Fitting a nanobody to a bacterial URO-D domain protein

This site poses a problem of mixed chemistry. Greasy side chains lie among acidic residues and exposed backbone groups, spread over strands, helices and loops. A binder has to cover the nonpolar patches while replacing the hydrogen bonds that the polar groups would otherwise make with water.

The target is a bacterial uroporphyrinogen decarboxylase (URO-D) domain-containing protein, possibly just one domain of it, and the binder is a 119-residue nanobody. All structures and binding effects described here come from computation, not laboratory measurement.

Target sequence: MSWDVSLYKFTRRYSNIQEIPGVEQPYPPGPLSEVQTAVSDVFPGTNWNAPVWGIYDSEFGSIEFNVGKDDLVPSLALHVRASNAIVGGILRLCERLGCQAIDISDSSFLDQCEHPAAGLERWREYRDQVIERLGANCFKLFCFESLYALGIESRQ

Starting nanobody: QVQLVESGGGLVQAGGSLRLSCTASGRTFGILKMAWFRQAPGKEREFLATVAWSNGSTYYMDSVKGRFTISRDKGKNTVYLQMDSLKPEDTAVYYCTALVLGRYIKTYWGQGTQVTVSS

Predicted starting complex, target first:
Amino acid sequence: MSWDVSLYKFTRRYSNIQEIPGVEQPYPPGPLSEVQTAVSDVFPGTNWNAPVWGIYDSEFGSIEFNVGKDDLVPSLALHVRASNAIVGGILRLCERLGCQAIDISDSSFLDQCEHPAAGLERWREYRDQVIERLGANCFKLFCFESLYALGIESRQ
Amino acid sequence: QVQLVESGGGLVQAGGSLRLSCTASGRTFGILKMAWFRQAPGKEREFLATVAWSNGSTYYMDSVKGRFTISRDKGKNTVYLQMDSLKPEDTAVYYCTALVLGRYIKTYWGQGTQVTVSS
Repeated sequence: MSWDVSLYKFTRRYSNIQEIPGVEQPYPPGPLSEVQTAVSDVFPGTNWNAPVWGIYDSEFGSIEFNVGKDDLVPSLALHVRASNAIVGGILRLCERLGCQAIDISDSSFLDQCEHPAAGLERWREYRDQVIERLGANCFKLFCFESLYALGIESRQ
Repeated sequence: QVQLVESGGGLVQAGGSLRLSCTASGRTFGILKMAWFRQAPGKEREFLATVAWSNGSTYYMDSVKGRFTISRDKGKNTVYLQMDSLKPEDTAVYYCTALVLGRYIKTYWGQGTQVTVSS
């Protein structure tokens, strides 16, 4: 379970999801090697040994970057398990690639919020609540259905 | 990989009401927003209303504001269009759409449902 963020190089900058027209077709952020380089520049030490995944691991936590297997990357999916400090890096990555980031949990644009980390904070609060009720070992053994039964609203 | 199926269309007298439904199936987890369009014979397709999937916020074109209400039920993957005070000018095929996040952003369209408003 993670805080999920998607990056798209939209044809223009949007203030909210209502502005996105049905005909929108984002540009690719770039070729795979250039995207991987941009990610690694912002998040040094990101491991690209897997074909479609970059794994960043630090004292602030982790990010998994899904860039797909295509030679021309169409978008990035980020799975975040980290402190708020990581959000500045995500915004710098967006500026580097010409992207906007969408918080999947509430459909907000990170660059249009006064509090871009709000969704990440809610995710950590929920994670901590689950750990308190079920213990850390049960959290590691959690199936998606157990989290669903505890009232994870946005996944279903 | 999202299928949209509209229902609730039919024949109604002017001044009457109809409620359209549209159920999404398949890979629906990435739905960002859903919308209703219509197309009358000989006219271009017209956007009517949209609802944001996560928070339920809505937007309406002036032509239907106050008469039509869009809403959604996330548990059923269903969007609704409540149409009140119907006029013969509302006669059209009504289409449901979904804007879906994924590797690519895509708009999916239903097959449409006929609404006919008689005088």

Numbering runs sequentially along each chain and follows no antibody scheme. At the start, the nanobody's CDR1 and CDR2 loops gather around target Ile17, Gln18 and Ser107, while CDR3 reaches from target Ile20 across Tyr8 to Pro74. Each trial edits the current lead, initially this starting design, and is compared with it.

Trial 1. Leucine 99 to tyrosine and glycine 102 to proline, both in CDR3, give a far poorer predicted binder. In the lead, Leu99 rests against target Ile20 and the backbone of Gly102 hydrogen-bonds to target Tyr8. The variant cannot be placed reliably on the target, so its contacts are unknown. Tyrosine may be too bulky, or proline, with its constrained ring and missing amide hydrogen, may disrupt the loop. Neither edit is kept.

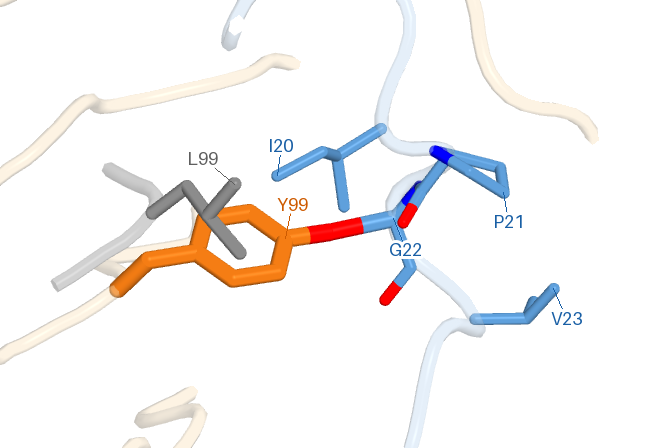
Leucine 99 to tyrosine near target Ile20, Pro21, Gly22 and Val23, with the old side chain in gray, the new one in orange and target residues in blue. In every panel, a dashed line is a polar contact in that particular model; the text follows the consensus of the predictions, so the two can differ.

Trial 2. With leucine 32 to arginine and lysine 33 to proline in CDR1, predicted binding is far weaker. Leu32 had nestled against target Ile17 and Ser107, and Lys33 had hydrogen-bonded to the target backbone at Ile17, Gln18 and Ile20. Again no dependable binding arrangement emerges. A charge beside isoleucine and a proline that cannot donate hydrogen bonds are both plausible causes, and both edits are dropped.

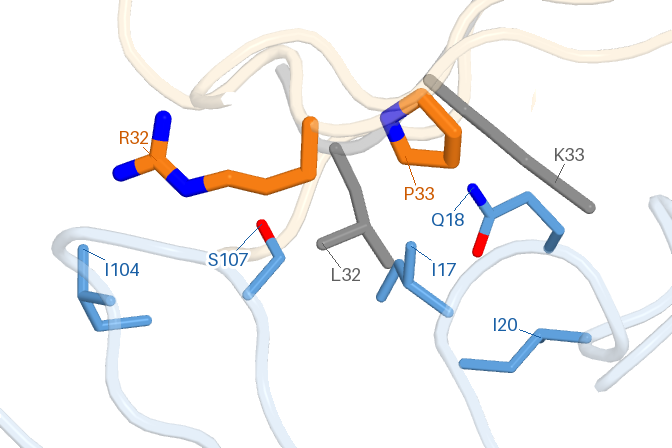
Leucine 32 to arginine and lysine 33 to proline, with target Ile17, Gln18, Ile20, Ile104 and Ser107.

Trial 3. Arginine 103 to methionine, in CDR3, leaves predicted binding about unchanged. Like arginine, methionine lies against target Pro74 and hydrogen-bonds through its backbone to Ser75, and it adds packing with Val67 and Ser75. This suggests that the positive charge is dispensable when a long side chain remains. The lead keeps arginine.

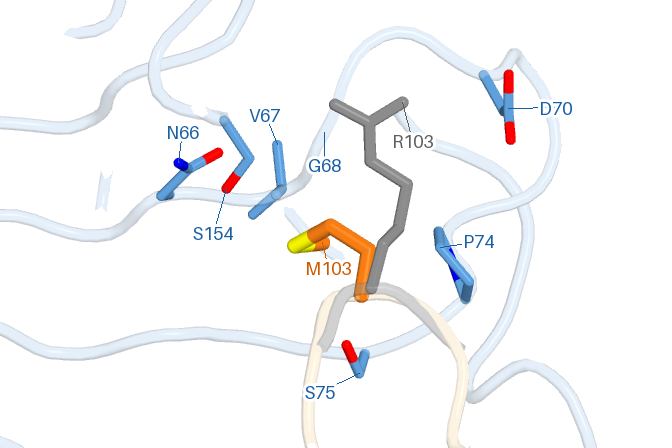
Arginine 103 to methionine, with target residues including Val67, Asp70, Pro74 and Ser75.

Trial 4. Isoleucine 105 to valine, also in CDR3, scores about level with the current lead. Isoleucine sits against target Tyr8, Phe10 and Pro26, while valine, one carbon smaller, reaches only Tyr8 and Pro26. The Phe10 contact seems to contribute little. Isoleucine stays.

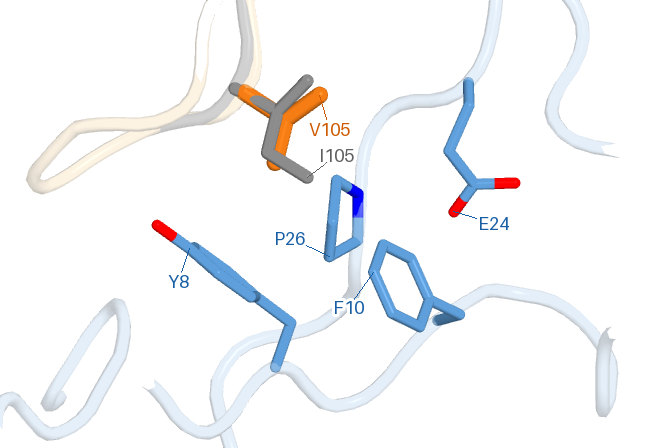
Isoleucine 105 to valine among target Tyr8, Phe10, Glu24 and Pro26.

Trial 5. Serine 57 to aspartate, in CDR2, makes no real difference to predicted binding. Serine hydrogen-bonds to target Gln18 through both its side chain and its backbone, and aspartate retains only the backbone bond. The hydroxyl therefore looks optional, though the edit is not adopted.

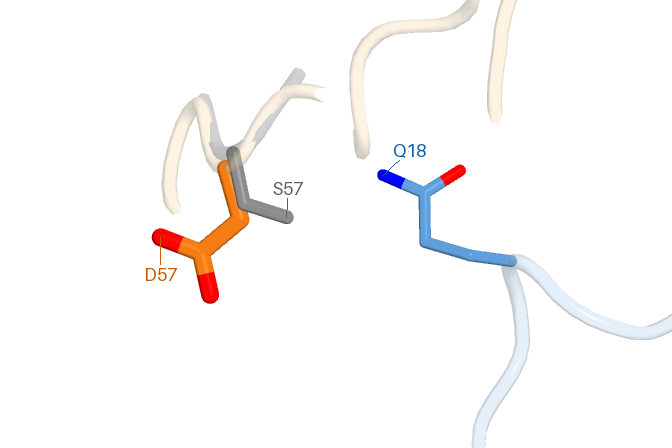
Serine 57 to aspartate beside target Gln18.

Trial 6. Tyrosine 104 to serine, in CDR3, comes out far behind in the prediction. Tyrosine stacks against target Pro74 and hydrogen-bonds to Asp70, whereas serine loses those contacts and only grazes target Tyr8 and Ser75. Aromatic rings pair well with proline, and serine's hydroxyl is probably too close to the backbone to reach the aspartate. Tyrosine remains.

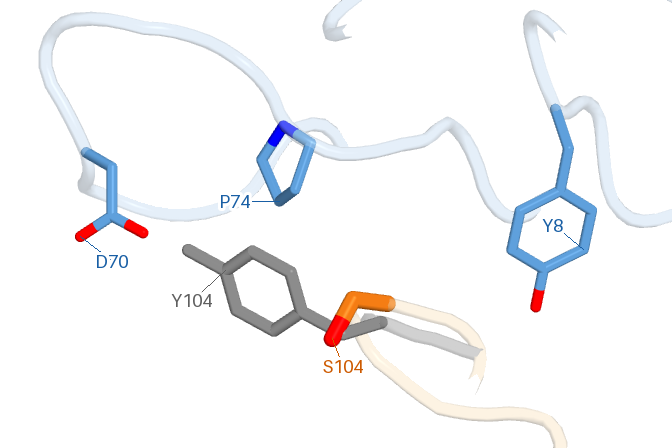
Tyrosine 104 to serine, with target Tyr8, Asp70 and Pro74.

Trial 7. After asparagine 55 to glycine in CDR2, predicted binding is essentially the same. Asparagine has no persistent contact in this lead, and glycine merely brushes target Asp106. Elsewhere, binder Leu32 gains packing with target Ile102, while binder Ser54 loses its hydrogen bond to the backbone of target Asp106. These shifts may offset each other, and the lead is unaltered.

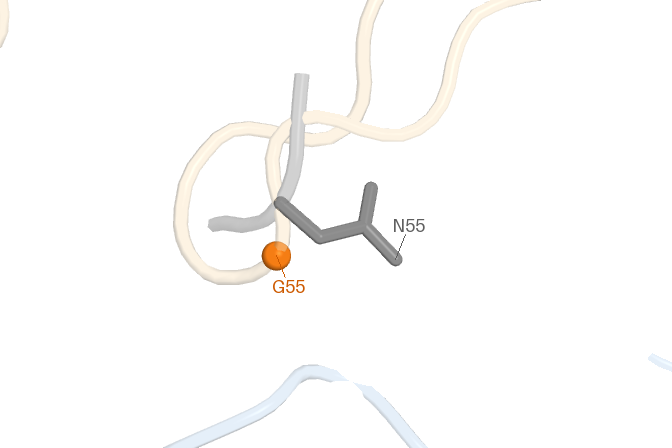
Asparagine 55 to glycine, with no target residue near enough to be drawn.

Trial 8. Threonine 50 to isoleucine in CDR2, together with arginine 103 to lysine in CDR3, scores far below the current lead. Position 50 only skims target Gln18 with either residue. Lysine preserves the contacts with target Pro74 and Ser75 and even adds a salt bridge to Asp70. However, binder Ala52 loses its packing on target Ile17, and binder Ser57 loses its backbone bond to target Gln18. Since methionine is tolerated at 103, a disturbance of CDR2 by isoleucine is a reasonable suspicion, but neither edit is tested alone. Both are discarded.

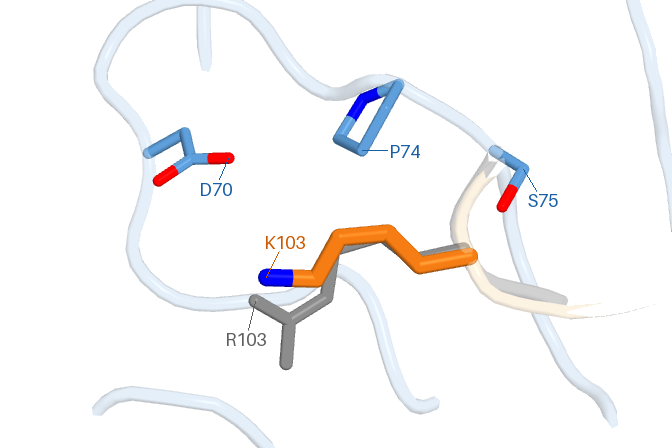
Arginine 103 to lysine, with target Asp70, Pro74 and Ser75.

Trial 9. Leucine 101 to alanine, in CDR3, gives a better predicted binder. Leucine contacts target Tyr8 and Ile102, and alanine only Tyr8. Other contacts go too: binder Lys33 with the backbone of target Ile17, binder Ala52 with Ile17, and the hydrogen bond from binder Tyr104 to target Asp70. These losses do not explain the gain, although a smaller residue may let the loop settle with less strain. The result also hints that the ring of Tyr104 matters more than its hydrogen bond. The Ala101 design becomes the current lead.

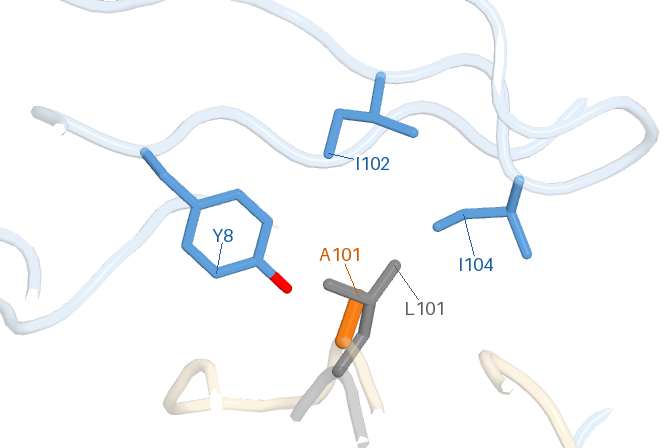
Leucine 101 to alanine near target Tyr8, Ile102 and Ile104.

Trial 10. With glycine 102 to valine in CDR3, predicted binding is reduced. The backbone hydrogen bond to target Tyr8 survives, binder Ala101 gains its own backbone bond to Tyr8, and binder Lys33 recovers its bond to target Ile17. The contacts thus offer no explanation. The loop may need a backbone shape, or a close approach, that glycine allows most easily. Glycine is retained.

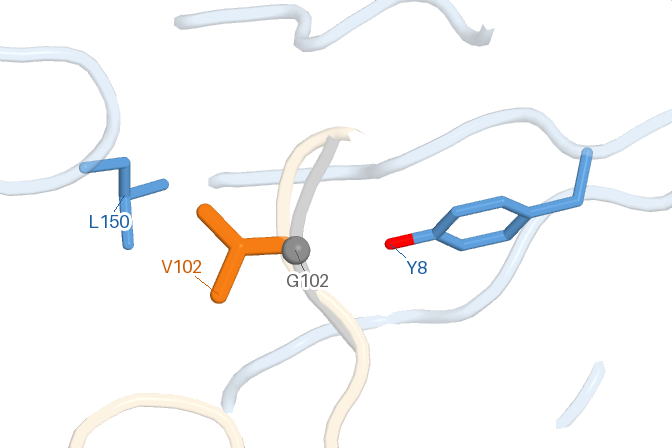
Glycine 102 to valine, with target Tyr8 and Leu150.

Trial 11. Serine 54 to aspartate, in CDR2, comes out roughly even in the prediction. Both residues lie against target Asp106, but aspartate trades the hydrogen bond to that residue's backbone for one to target Ser107. Binder Leu32 also slips away from target Ile17. A negative charge beside Asp106 shows no net cost, perhaps because water can reach it. Serine stays in the lead.

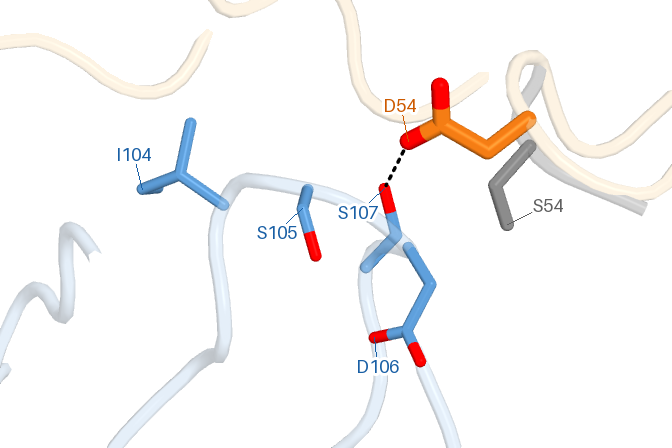
Serine 54 to aspartate beside target Ile104, Ser105, Asp106 and Ser107.

Trial 12. Glycine 26 to tyrosine and glycine 30 to leucine, both in CDR1, make a poorer predicted binder. Neither glycine has a lasting contact with the target, and nor does the new tyrosine. Leu30 reaches target Ile104, but binder Ala101 loses its packing on target Tyr8. Replacing either glycine could reshape CDR1 and shift the nanobody, outweighing the added hydrophobic contact. Neither edit goes forward.

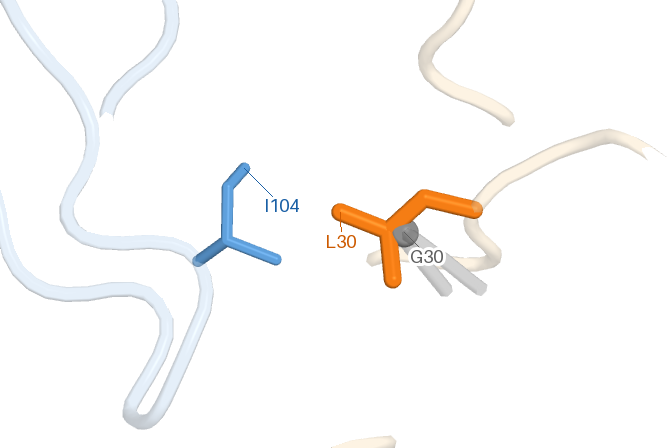
Glycine 30 to leucine next to target Ile104.

Trial 13. Serine 54 to glycine in CDR2 and isoleucine 105 to leucine in CDR3 together score above the current lead. Glycine gives up serine's contacts with target Asp106 and hydrogen-bonds through its backbone to target Ser107. Leucine holds target Tyr8 and Pro26 but releases Phe10, as valine does. Elsewhere, binder Leu32 gains a backbone bond to target Ser107, binder Lys33 regains its bond to target Ile17, and binder Thr50 packs against target Gln18. The pattern suggests that CDR1 and CDR2 seat more closely, though the credit cannot be divided between the edits. Both join Ala101 in the current lead.

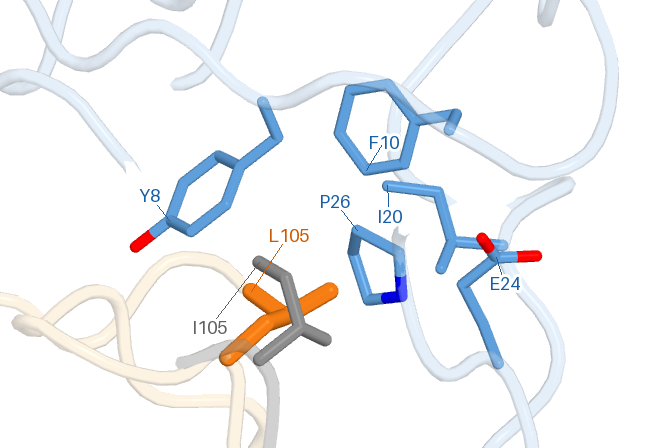
Isoleucine 105 to leucine among target Tyr8, Phe10, Ile20, Glu24 and Pro26.

Trial 14. Glycine 102 to tyrosine, in CDR3, makes predicted binding weaker. The backbone bond to target Tyr8 persists and the ring finds no steady partner, so the contacts do not account for the drop. Valine and tyrosine differ greatly in shape yet both fall behind, which suggests that this position prefers no side chain. The lead keeps glycine.

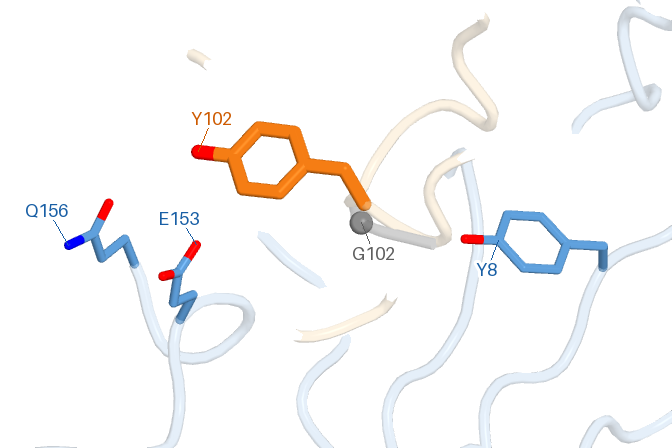
Glycine 102 to tyrosine, with target Tyr8, Glu153 and Gln156.

Trial 15. With isoleucine 31 to asparagine and lysine 33 to valine in CDR1, predicted binding is about unchanged. Position 31 makes only glancing contact with target Ser107 either way. Valine gives up lysine's hydrogen bonds to the target backbone, but keeps the packing on Ile17 and extends it to Gln18. Binder Ala52 also replaces binder Thr50 against target Gln18. Packing may be compensating for the lost polar contacts, so lysine does not appear essential. Neither edit is carried forward.

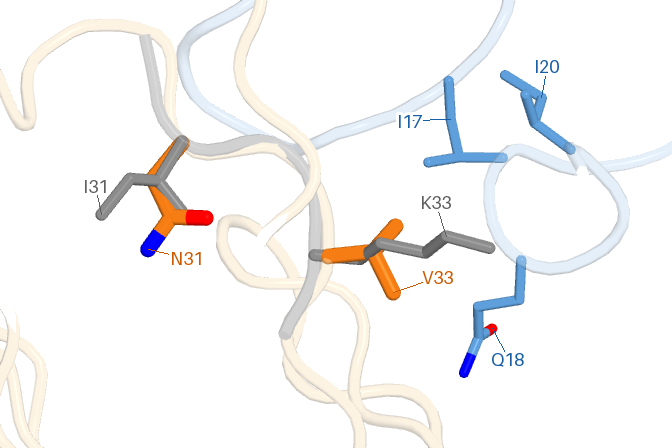
Lysine 33 to valine and isoleucine 31 to asparagine, with target Ile17, Gln18 and Ile20.

The best design overall is the lead from trial 13, carrying serine 54 to glycine, leucine 101 to alanine and isoleucine 105 to leucine. It is a far better predicted binder than the start, and its interface is modelled with confidence.

Final nanobody: QVQLVESGGGLVQAGGSLRLSCTASGRTFGILKMAWFRQAPGKEREFLATVAWGNGSTYYMDSVKGRFTISRDKGKNTVYLQMDSLKPEDTAVYYCTALVAGRYLKTYWGQGTQVTVSS

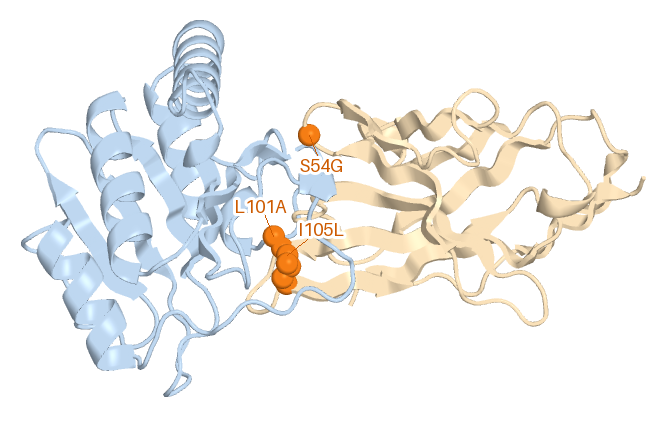
The whole final complex, with the target in pale blue, the nanobody in pale orange and the side chains that differ from the start as orange spheres.

What does this target want from a binder? In CDR3, the predictions favor small residues facing target Tyr8: alanine at 101, and glycine at 102 with its backbone hydrogen bond. They favor tyrosine at 104 against target Pro74, and a medium aliphatic side chain at 105 against target Tyr8 and Pro26. Position 103 accepts arginine or methionine alongside target Pro74 and Ser75, and in the final model arginine also forms a salt bridge with Asp70. Binder Leu99 covers target Ile20, and binder Thr107 bonds to the backbone of target Gly22.

In CDR1 and CDR2, the favored design sets Leu32 against target Ile17 and Ile102, with the backbones of Leu32 and Gly54 bonding to target Ser107. Binder Lys33 engages the target backbone at Ile17, Gln18 and Ile20, though valine's packing may serve instead. Binder Thr50, Ser57 and Tyr59 surround target Gln18, and binder Asn55 now bonds to the backbone of target Asp106.

The predictions argue against adding a side chain at binder position 102 or cutting Tyr104 down to serine. They also disfavor the paired edits that put proline at 33 or 102, isoleucine at 50, or bulk at 26 and 30, although the individual causes there are unresolved. A new salt bridge or hydrophobic contact is no guarantee of stronger predicted binding here, and the favored changes leave side chains smaller or the same size.